The target is a gp53-like domain-containing protein from Microbacterium.

Target sequence: MADVTGGTPPTGASPFRPPEDIAAVYDHFGDGSLFAVANAAALPASGNWPGRTLMVQDLNVLYMWTGSQWIVAGLRPRSLTPSPTFFQMGRTTVTSDANGLFEVTFTTPFPNNCDFAMAQSGSPTDFYGGVAISGTIATKFSGRLQLPDGASKTIAIVWIAIGR

Starting minibinder sequence: DKYIEQWAKLMERAKDRVIEEGGVKIEQKLVGNAIVFKIEAEDPESVILDLLRKFIEEMRKAQ

A model of the two together, with the target as the first chain:
């Protein structure tokens, strides 16, 4: 009976073939000790068993032998080391000064920085004009409303922000 | 206009969840008047685009 790796050791009923049996043990044991290959071309063409799993290192992908071919078995386990990316979108009521300057303070600040923000009027009947973004930091973004009359304005702003 | 109001309604229906599939992990939280996504992925830009597409699809279903 084959073991879980597909090896079939000799038994007391097997013919006496020491060189062949020793070579088979070496081949099977060596195959079971291999855990990764540098690239897909290096995946073994022989000596495989169903469920044999190897990492293909240049792709960071696990491959599994089906019994007849290598297939992608899954992505490598999720790493804890890519820093997360944060994405927020919201609708905030702001009050500009007479020059149109306003700020949106993030209720949940980005841990490191806000890299990008975009905004537009969330209430076009109250404000129909351009919105410029003048700055972003971890805790807020700043912008300017295009104000035709130079008076402060209270409006809803719809926005997105991306950061780290 | 109408899409802006639909965004506000969809944000009100957002709820906290964690989605983990295919080496991508997304934590979604509604905090005040914003939806915050924490994204752990090799290509976070593609994830953001997919989230926007799904959000737009939900806006189209809302009245």
């Amino acid at each position: 009976m084959a073991d879980v790796t597909g090896g079939t050791p000799p038994t007391g009923a097997s013919p006496f073939r020491p060189p062949e049996d020793i070579a088979a043990v070496y081949d099977h044991f060596g195959d079971g000790s291999l855990f990764a290959v540098a690239n897909a071309a290096a995946l073994p063409a022989s000596g495989n068993w169903p469920g044999r799993t190897l990492m293909v290192q240049d792709l960071n992908v696990l491959y599994m032998w089906t019994g007849s071919q290598w297939i992608v078995a899954g992505l490598r386990p999720r790493s804890l080391t890519p820093s997360p990316t944060f994405f927020q979108m919201g609708r905030t009521t702001v009050t500009s000064d007479a020059n149109g300057l306003f700020e949106v303070t993030f209720t949940t600040p980005f841990p490191n920085n806000c890299d990008f923000a975009m905004a537009q009027s969330g209430s076009p009947t109250d404000f129909y004009g351009g919105v410029a973004i003048s700055g972003t930091i971890a805790t807020k973004f700043s912008g300017r409303l295009q104000l035709p009359d130079g008076a402060s304005k209270t409006i809803a702003i719809v926005w997105i922000a991306i950061g780290r | 206009d109408k899409y802006i109001e639909q965004w506000a309604k969809l944000m009100e229906r957002a709820k906290d969840r964690v989605i983990e599939e295919g080496g991508v992990k997304i934590e979604q939280k509604l905090v005040g008047n914003a939806i915050v996504f924490k994204i752990e992925a090799e290509d976070p830009e593609s994830v953001i685009l997919d989230l926007l597409r799904k959000f737009i699809e939900e806006m189209r279903k809302a009245q």

Every structure here is a model, and each effect on binding comes from a computed interface score rather than an experiment.

## Trial 1

E20→Y/V36→Q/F55→M is predicted to destabilize the complex severely. In the starting design, our first template, V36 on the binder's second strand rests against target Q88, and F55 in its second helix lies against target M89. E20, in the first helix, has no lasting contact. Losing a strand-favoring valine and an aromatic ring could both be costly, but the variant cannot be placed reliably and the three effects cannot be separated.

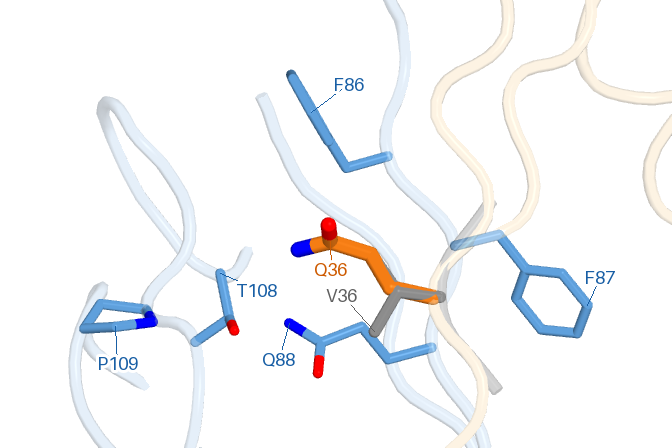
V36→Q near target F86, F87 and Q88, with the old side chain gray, the new one orange and target residues blue. Only one of the repeated predictions is pictured each time, with dashes for its possible hydrogen bonds; only those that persist from model to model count as bonds in the text.

## Trial 2

With E40→D, computed binding goes down. E40, on the second strand, lies against target P84, whereas aspartate only grazes P82 and P84. The charge is the same, so the shorter reach is the likely cause. A new contact between binder I4 and target R91 does not compensate, and glutamate stays.

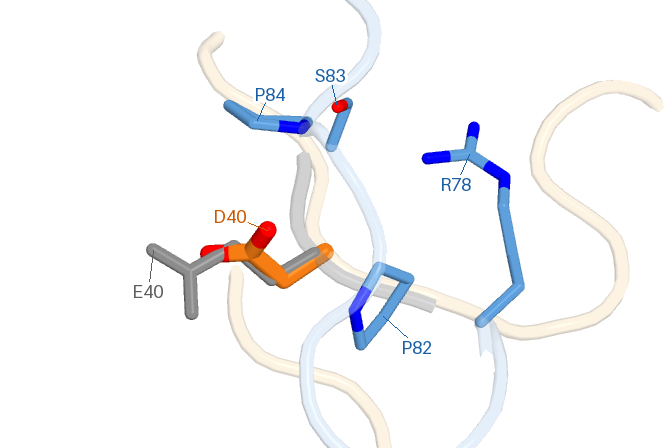
E40→D beside target P82, S83 and P84.

## Trial 3

M11→Q leaves the modelled interaction essentially unchanged. M11, in the first helix, touches target M89, and glutamine gives up that contact. Binder W7 now meets M89 and I4 meets target R91, which may offset the loss. The template keeps methionine.

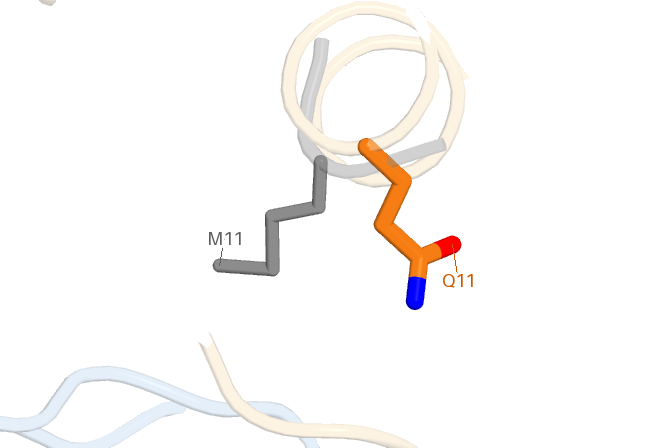
M11→Q, with the old binder laid onto the new pose and no target residue close enough to draw.

## Trial 4

W7→Q/N33→F is far inferior by the score. In the template, W7 on the first helix sits against target V158, while N33, in the loop before the second strand, hydrogen-bonds to the backbone of target R91. Glutamine lacks the broad indole surface, and a phenylalanine side chain cannot supply asparagine's hydrogen bond. Either could matter, but no dependable pose emerges, and both are dropped.

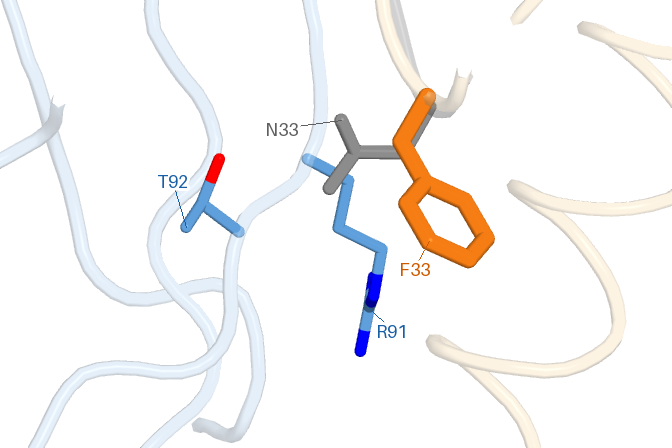
N33→F near target R91 and T92.

## Trial 5

F37→S is predicted to weaken binding. F37 sits midway along the second strand, which pairs with a target strand to form a shared sheet. Its backbone bonds to target F87, and its ring covers F87 and M89. Serine keeps both interactions with F87 but loses M89, which binder I35 picks up. Reduced nonpolar cover plausibly costs something in this setting, so F37 stays.

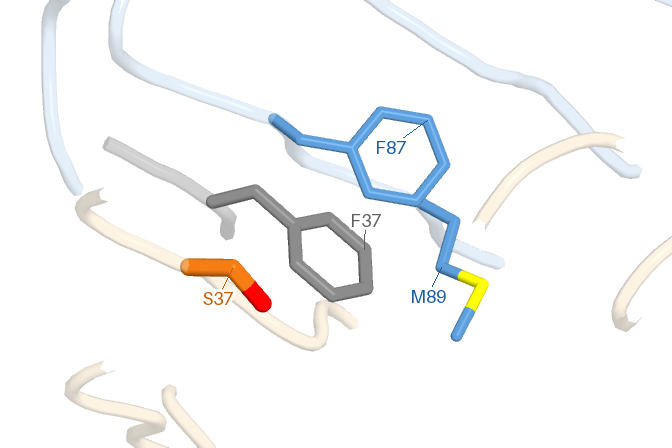
F37→S opposite target F87 and M89.

## Trial 6

The modelled interaction gets stronger with A34→E/E42→Y. At the start of the second strand, A34 touches only target W159. Glutamate keeps that contact, reaches target G90 and T107, and hydrogen-bonds to both the backbone and the side chain of T107, a good match for a carboxylate. In the loop after the strand, Y42 brushes target P77 where E42 had no stable partner. The contacts suggest E34 contributes more, though neither substitution is tested alone. Both enter the template.

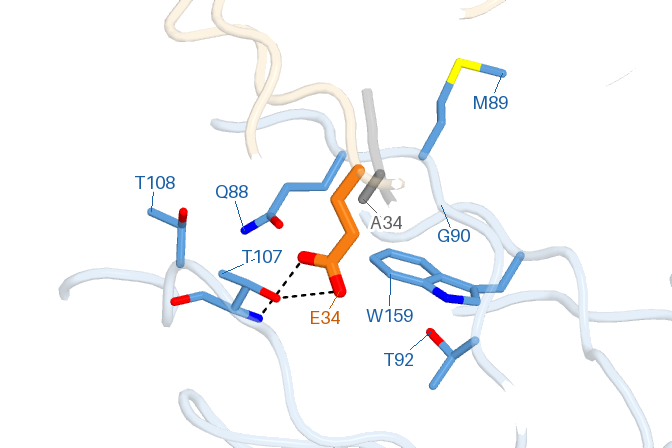
A34→E among target G90, T107 and W159.

## Trial 7

F37→N sends computed binding sharply down. It replaces the ring lying across target F87 and M89 with a small polar amide that is less inclined to form a strand. This template may depend on the ring, but the variant has no trustworthy pose in which to check that. It is not kept.

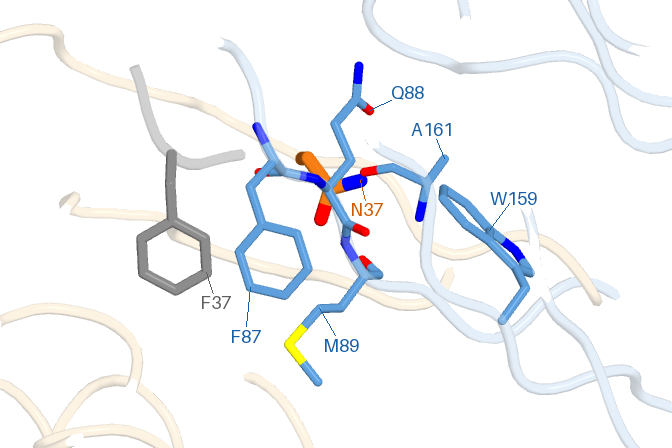
F37→N near target F87 and M89, with the variant laid onto the earlier design's pose.

## Trial 8

I4→Q/V24→I scores about level with the template. Glutamine at position 4 of the first helix lies against target R91 just as isoleucine does, so this contact seems not to require a hydrophobic residue. Loop position 24 stays clear of the target. Binder Y3 loses target G122 with little apparent consequence, and the template stands.

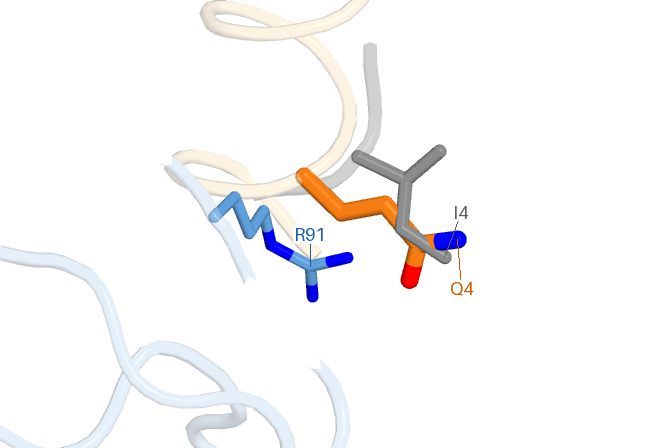
I4→Q beside target R91.

## Trial 9

G22→P/K38→F is predicted to destabilize the complex. On the second strand, phenylalanine meets the same target residues as K38, namely P84 and F86. Position 22 makes no contact, but proline may strain the end of the first helix. The binder gains a backbone bond from A41 to target S83, plus contacts from M11 to target M89 and Y42 to target T81. Meanwhile, binder Y3 loses target G122 and P124, and W7 loses target G90. The trade does not single out a cause, and neither substitution is retained.

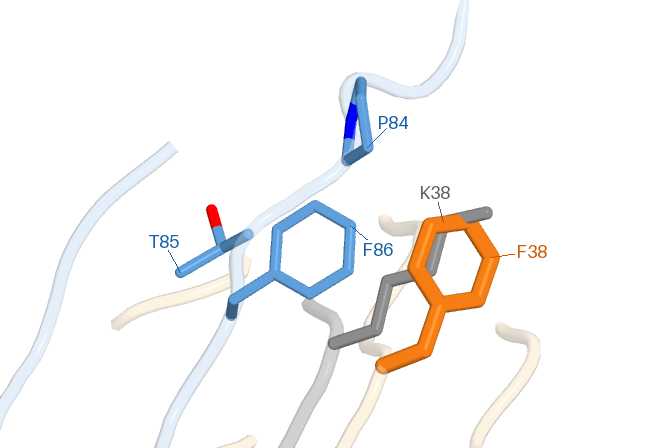
K38→F against target P84, T85 and F86.

## Trial 10

With D16→K/F37→N/L49→S, the modelled interaction gets much weaker. Neither D16 in the first helix nor L49 in the second has a steady target partner, though serine in place of leucine could loosen the binder's own fold. No reliable pose is found, as with F37→N alone, so removing the ring from target F87 and M89 may be explanation enough. The template is unchanged.

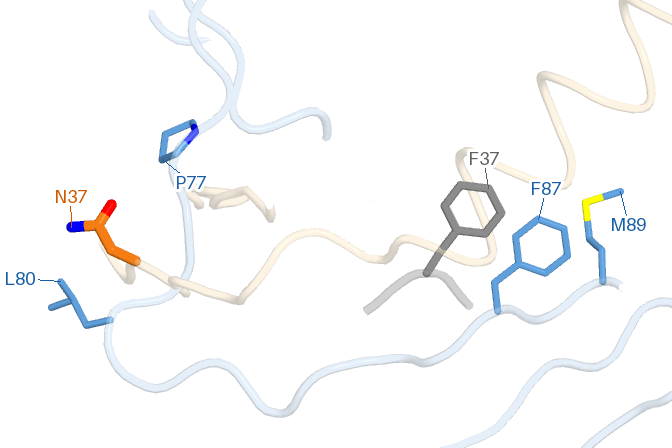
F37→N near target F87 and M89, with the variant placed on the earlier design's pose.

## Trial 11

G22→Q/F37→L is predicted to weaken binding greatly. Like serine, leucine keeps the backbone bond and side-chain contact with target F87 but misses M89, so hydrophobicity alone seems not to replace the ring. Q22 stays off the target, and binder Y3 loses target G122. These modest changes do not account well for so large a drop. Both substitutions are discarded.

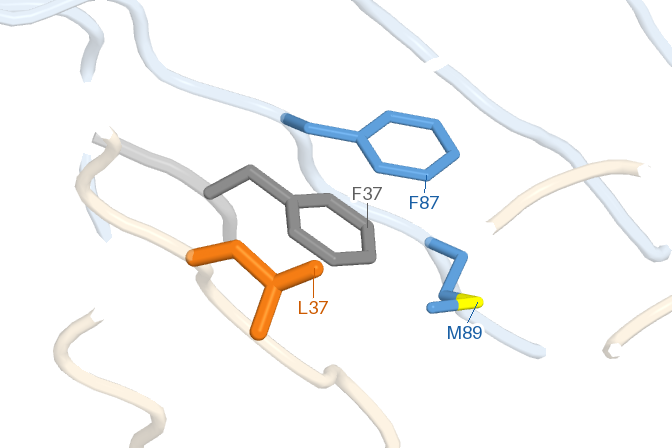
F37→L opposite target F87 and M89.

## Trial 12

G22→R/F37→N/A41→S is superior by the score. N37 loses target M89 but keeps the sheet bond and contact with F87, adding a side-chain hydrogen bond to that residue's backbone. S41, in the loop, skims target P82, and R22 touches nothing on the target.

The binder's N-terminal end also changes partners. D1 forms a salt bridge with target R91, Y3 moves from target G122 and P124 to R91, and I4 replaces W7 against target G90. Since F37→N alone does so poorly on the same template, R22, S41 or both evidently change its effect, perhaps by reseating the first helix. All three are carried forward.

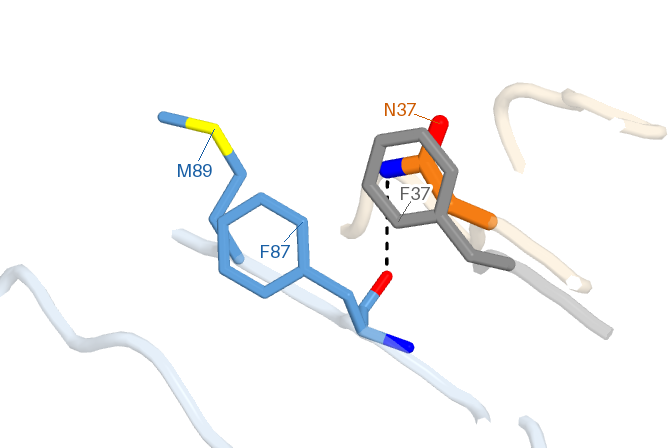
F37→N facing target F87 and M89.

## Trial 13

Computed binding goes down steeply with D1→N/N37→D/P44→A, and the model finds no convincing arrangement. N1 lacks the charge for the salt bridge to target R91. The D37 side chain cannot donate a hydrogen bond to the target F87 backbone, and it puts a charge beside that residue's ring. A44 replaces the proline that meets target T85 from the start of the second helix. Any of these could contribute, and none is kept.

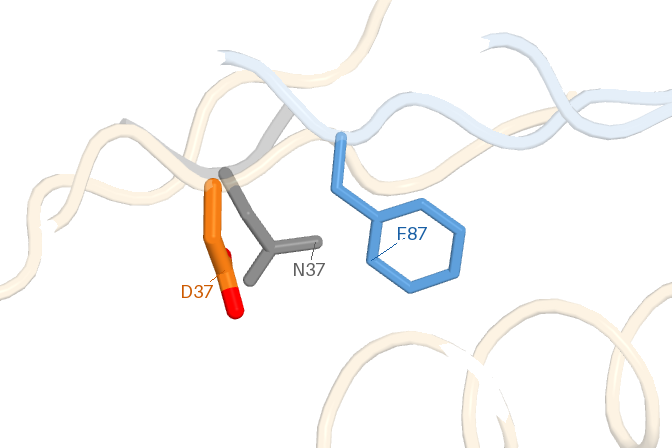
N37→D near target F87, with the variant overlaid on the earlier design's pose.

## Trial 14

W7→Y is predicted to destabilize the complex markedly. In this template the tryptophan spans target M89 and V158. Tyrosine holds no steady contact, and the binder shifts on the target. As this is a single substitution, it suggests that the larger indole helps seat the first helix in a way a phenol cannot. W7 stays.

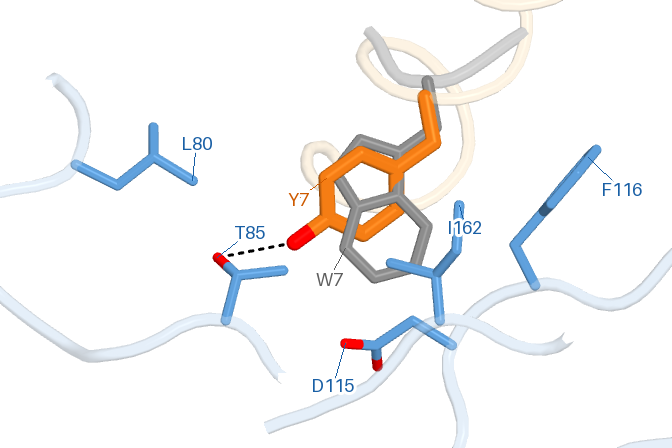
W7→Y, with the old binder laid onto the new pose and target L80, T85, F116 and I162 among the residues drawn.

## Trial 15

Q28→L is predicted to strengthen binding. Neither residue at this position on the first strand engages the target, and the N37 side chain even loses its hydrogen bond to target F87, so the contacts do not explain the gain. Leucine might firm up the binder's own packing. It joins the template.

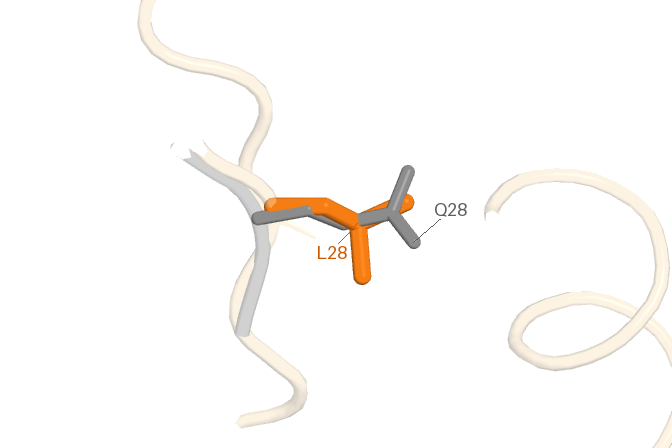
Q28→L, with no target residue near enough to be drawn.

## Trial 16

D1→E/N37→S makes the modelled interaction far weaker. Glutamate keeps the charge of D1 yet loses the salt bridge to target R91, suggesting that geometry matters too. S37 meets target F87 much as N37 does, while binder W7 trades target V158 for M89. The lost anchors at the N-terminal end are plausible causes, but serine may share the blame. Neither substitution is adopted.

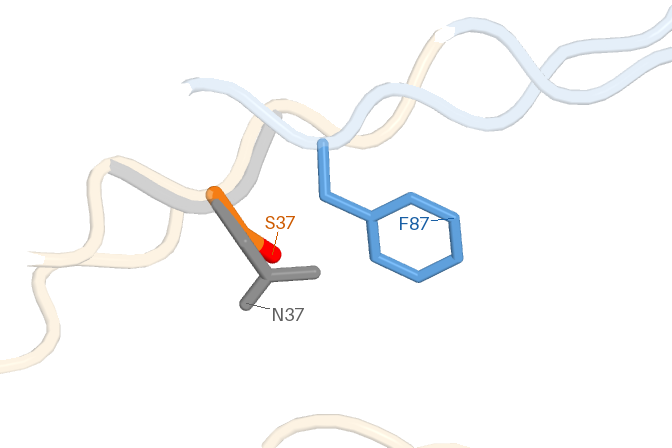
N37→S opposite target F87.

## The final design

The best design is the template from trial 15, carrying G22→R/Q28→L/A34→E/F37→N/A41→S/E42→Y. Its interface is modelled with confidence, and its predicted binding is far stronger than that of the starting design.

Final sequence: DKYIEQWAKLMERAKDRVIEERGVKIELKLVGNEIVNKIESYDPESVILDLLRKFIEEMRKAQ

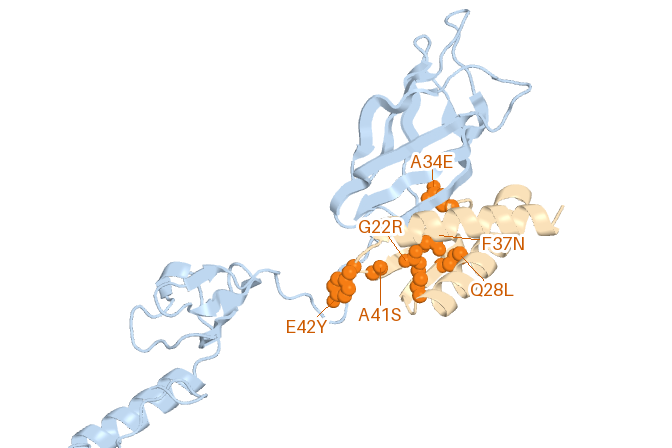
The whole final complex, with the target pale blue, the binder pale orange and the side chains that differ from the start as orange spheres.

## What this target wants

The predictions favor a binder that extends the target's sheet. Binder N33, I35, N37 and I39 make backbone bonds to target R91, M89, F87 and T85, respectively, while V36 and K38 lie against target Q88, P84 and F86. Nonpolar side chains on the second helix cover the same strand, with P44 on target T85, I48 and L52 on F87, and F55 on M89.

At one end, the models favor tryptophan at binder position 7 against target V158, aspartate at 1 for target R91, and a hydrogen-bond acceptor such as E34 reaching target T107. At the other, glutamate is preferred to aspartate at 40, and Y42 ends up against target R78 and P82, hydrogen-bonded to the S79 backbone. Away from the interface, leucine is favored at 28, while positions 4 and 11 appear to tolerate glutamine despite facing the target.

The predictions argue against shrinking W7, shortening E40 or changing position 37 without regard to the rest of the binder. Phenylalanine is favored there in the earlier templates, and asparagine comes out ahead only together with R22 and S41. Variants with serine, leucine or aspartate at 37 all score lower, as do both that alter D1, although most of these carry other substitutions too.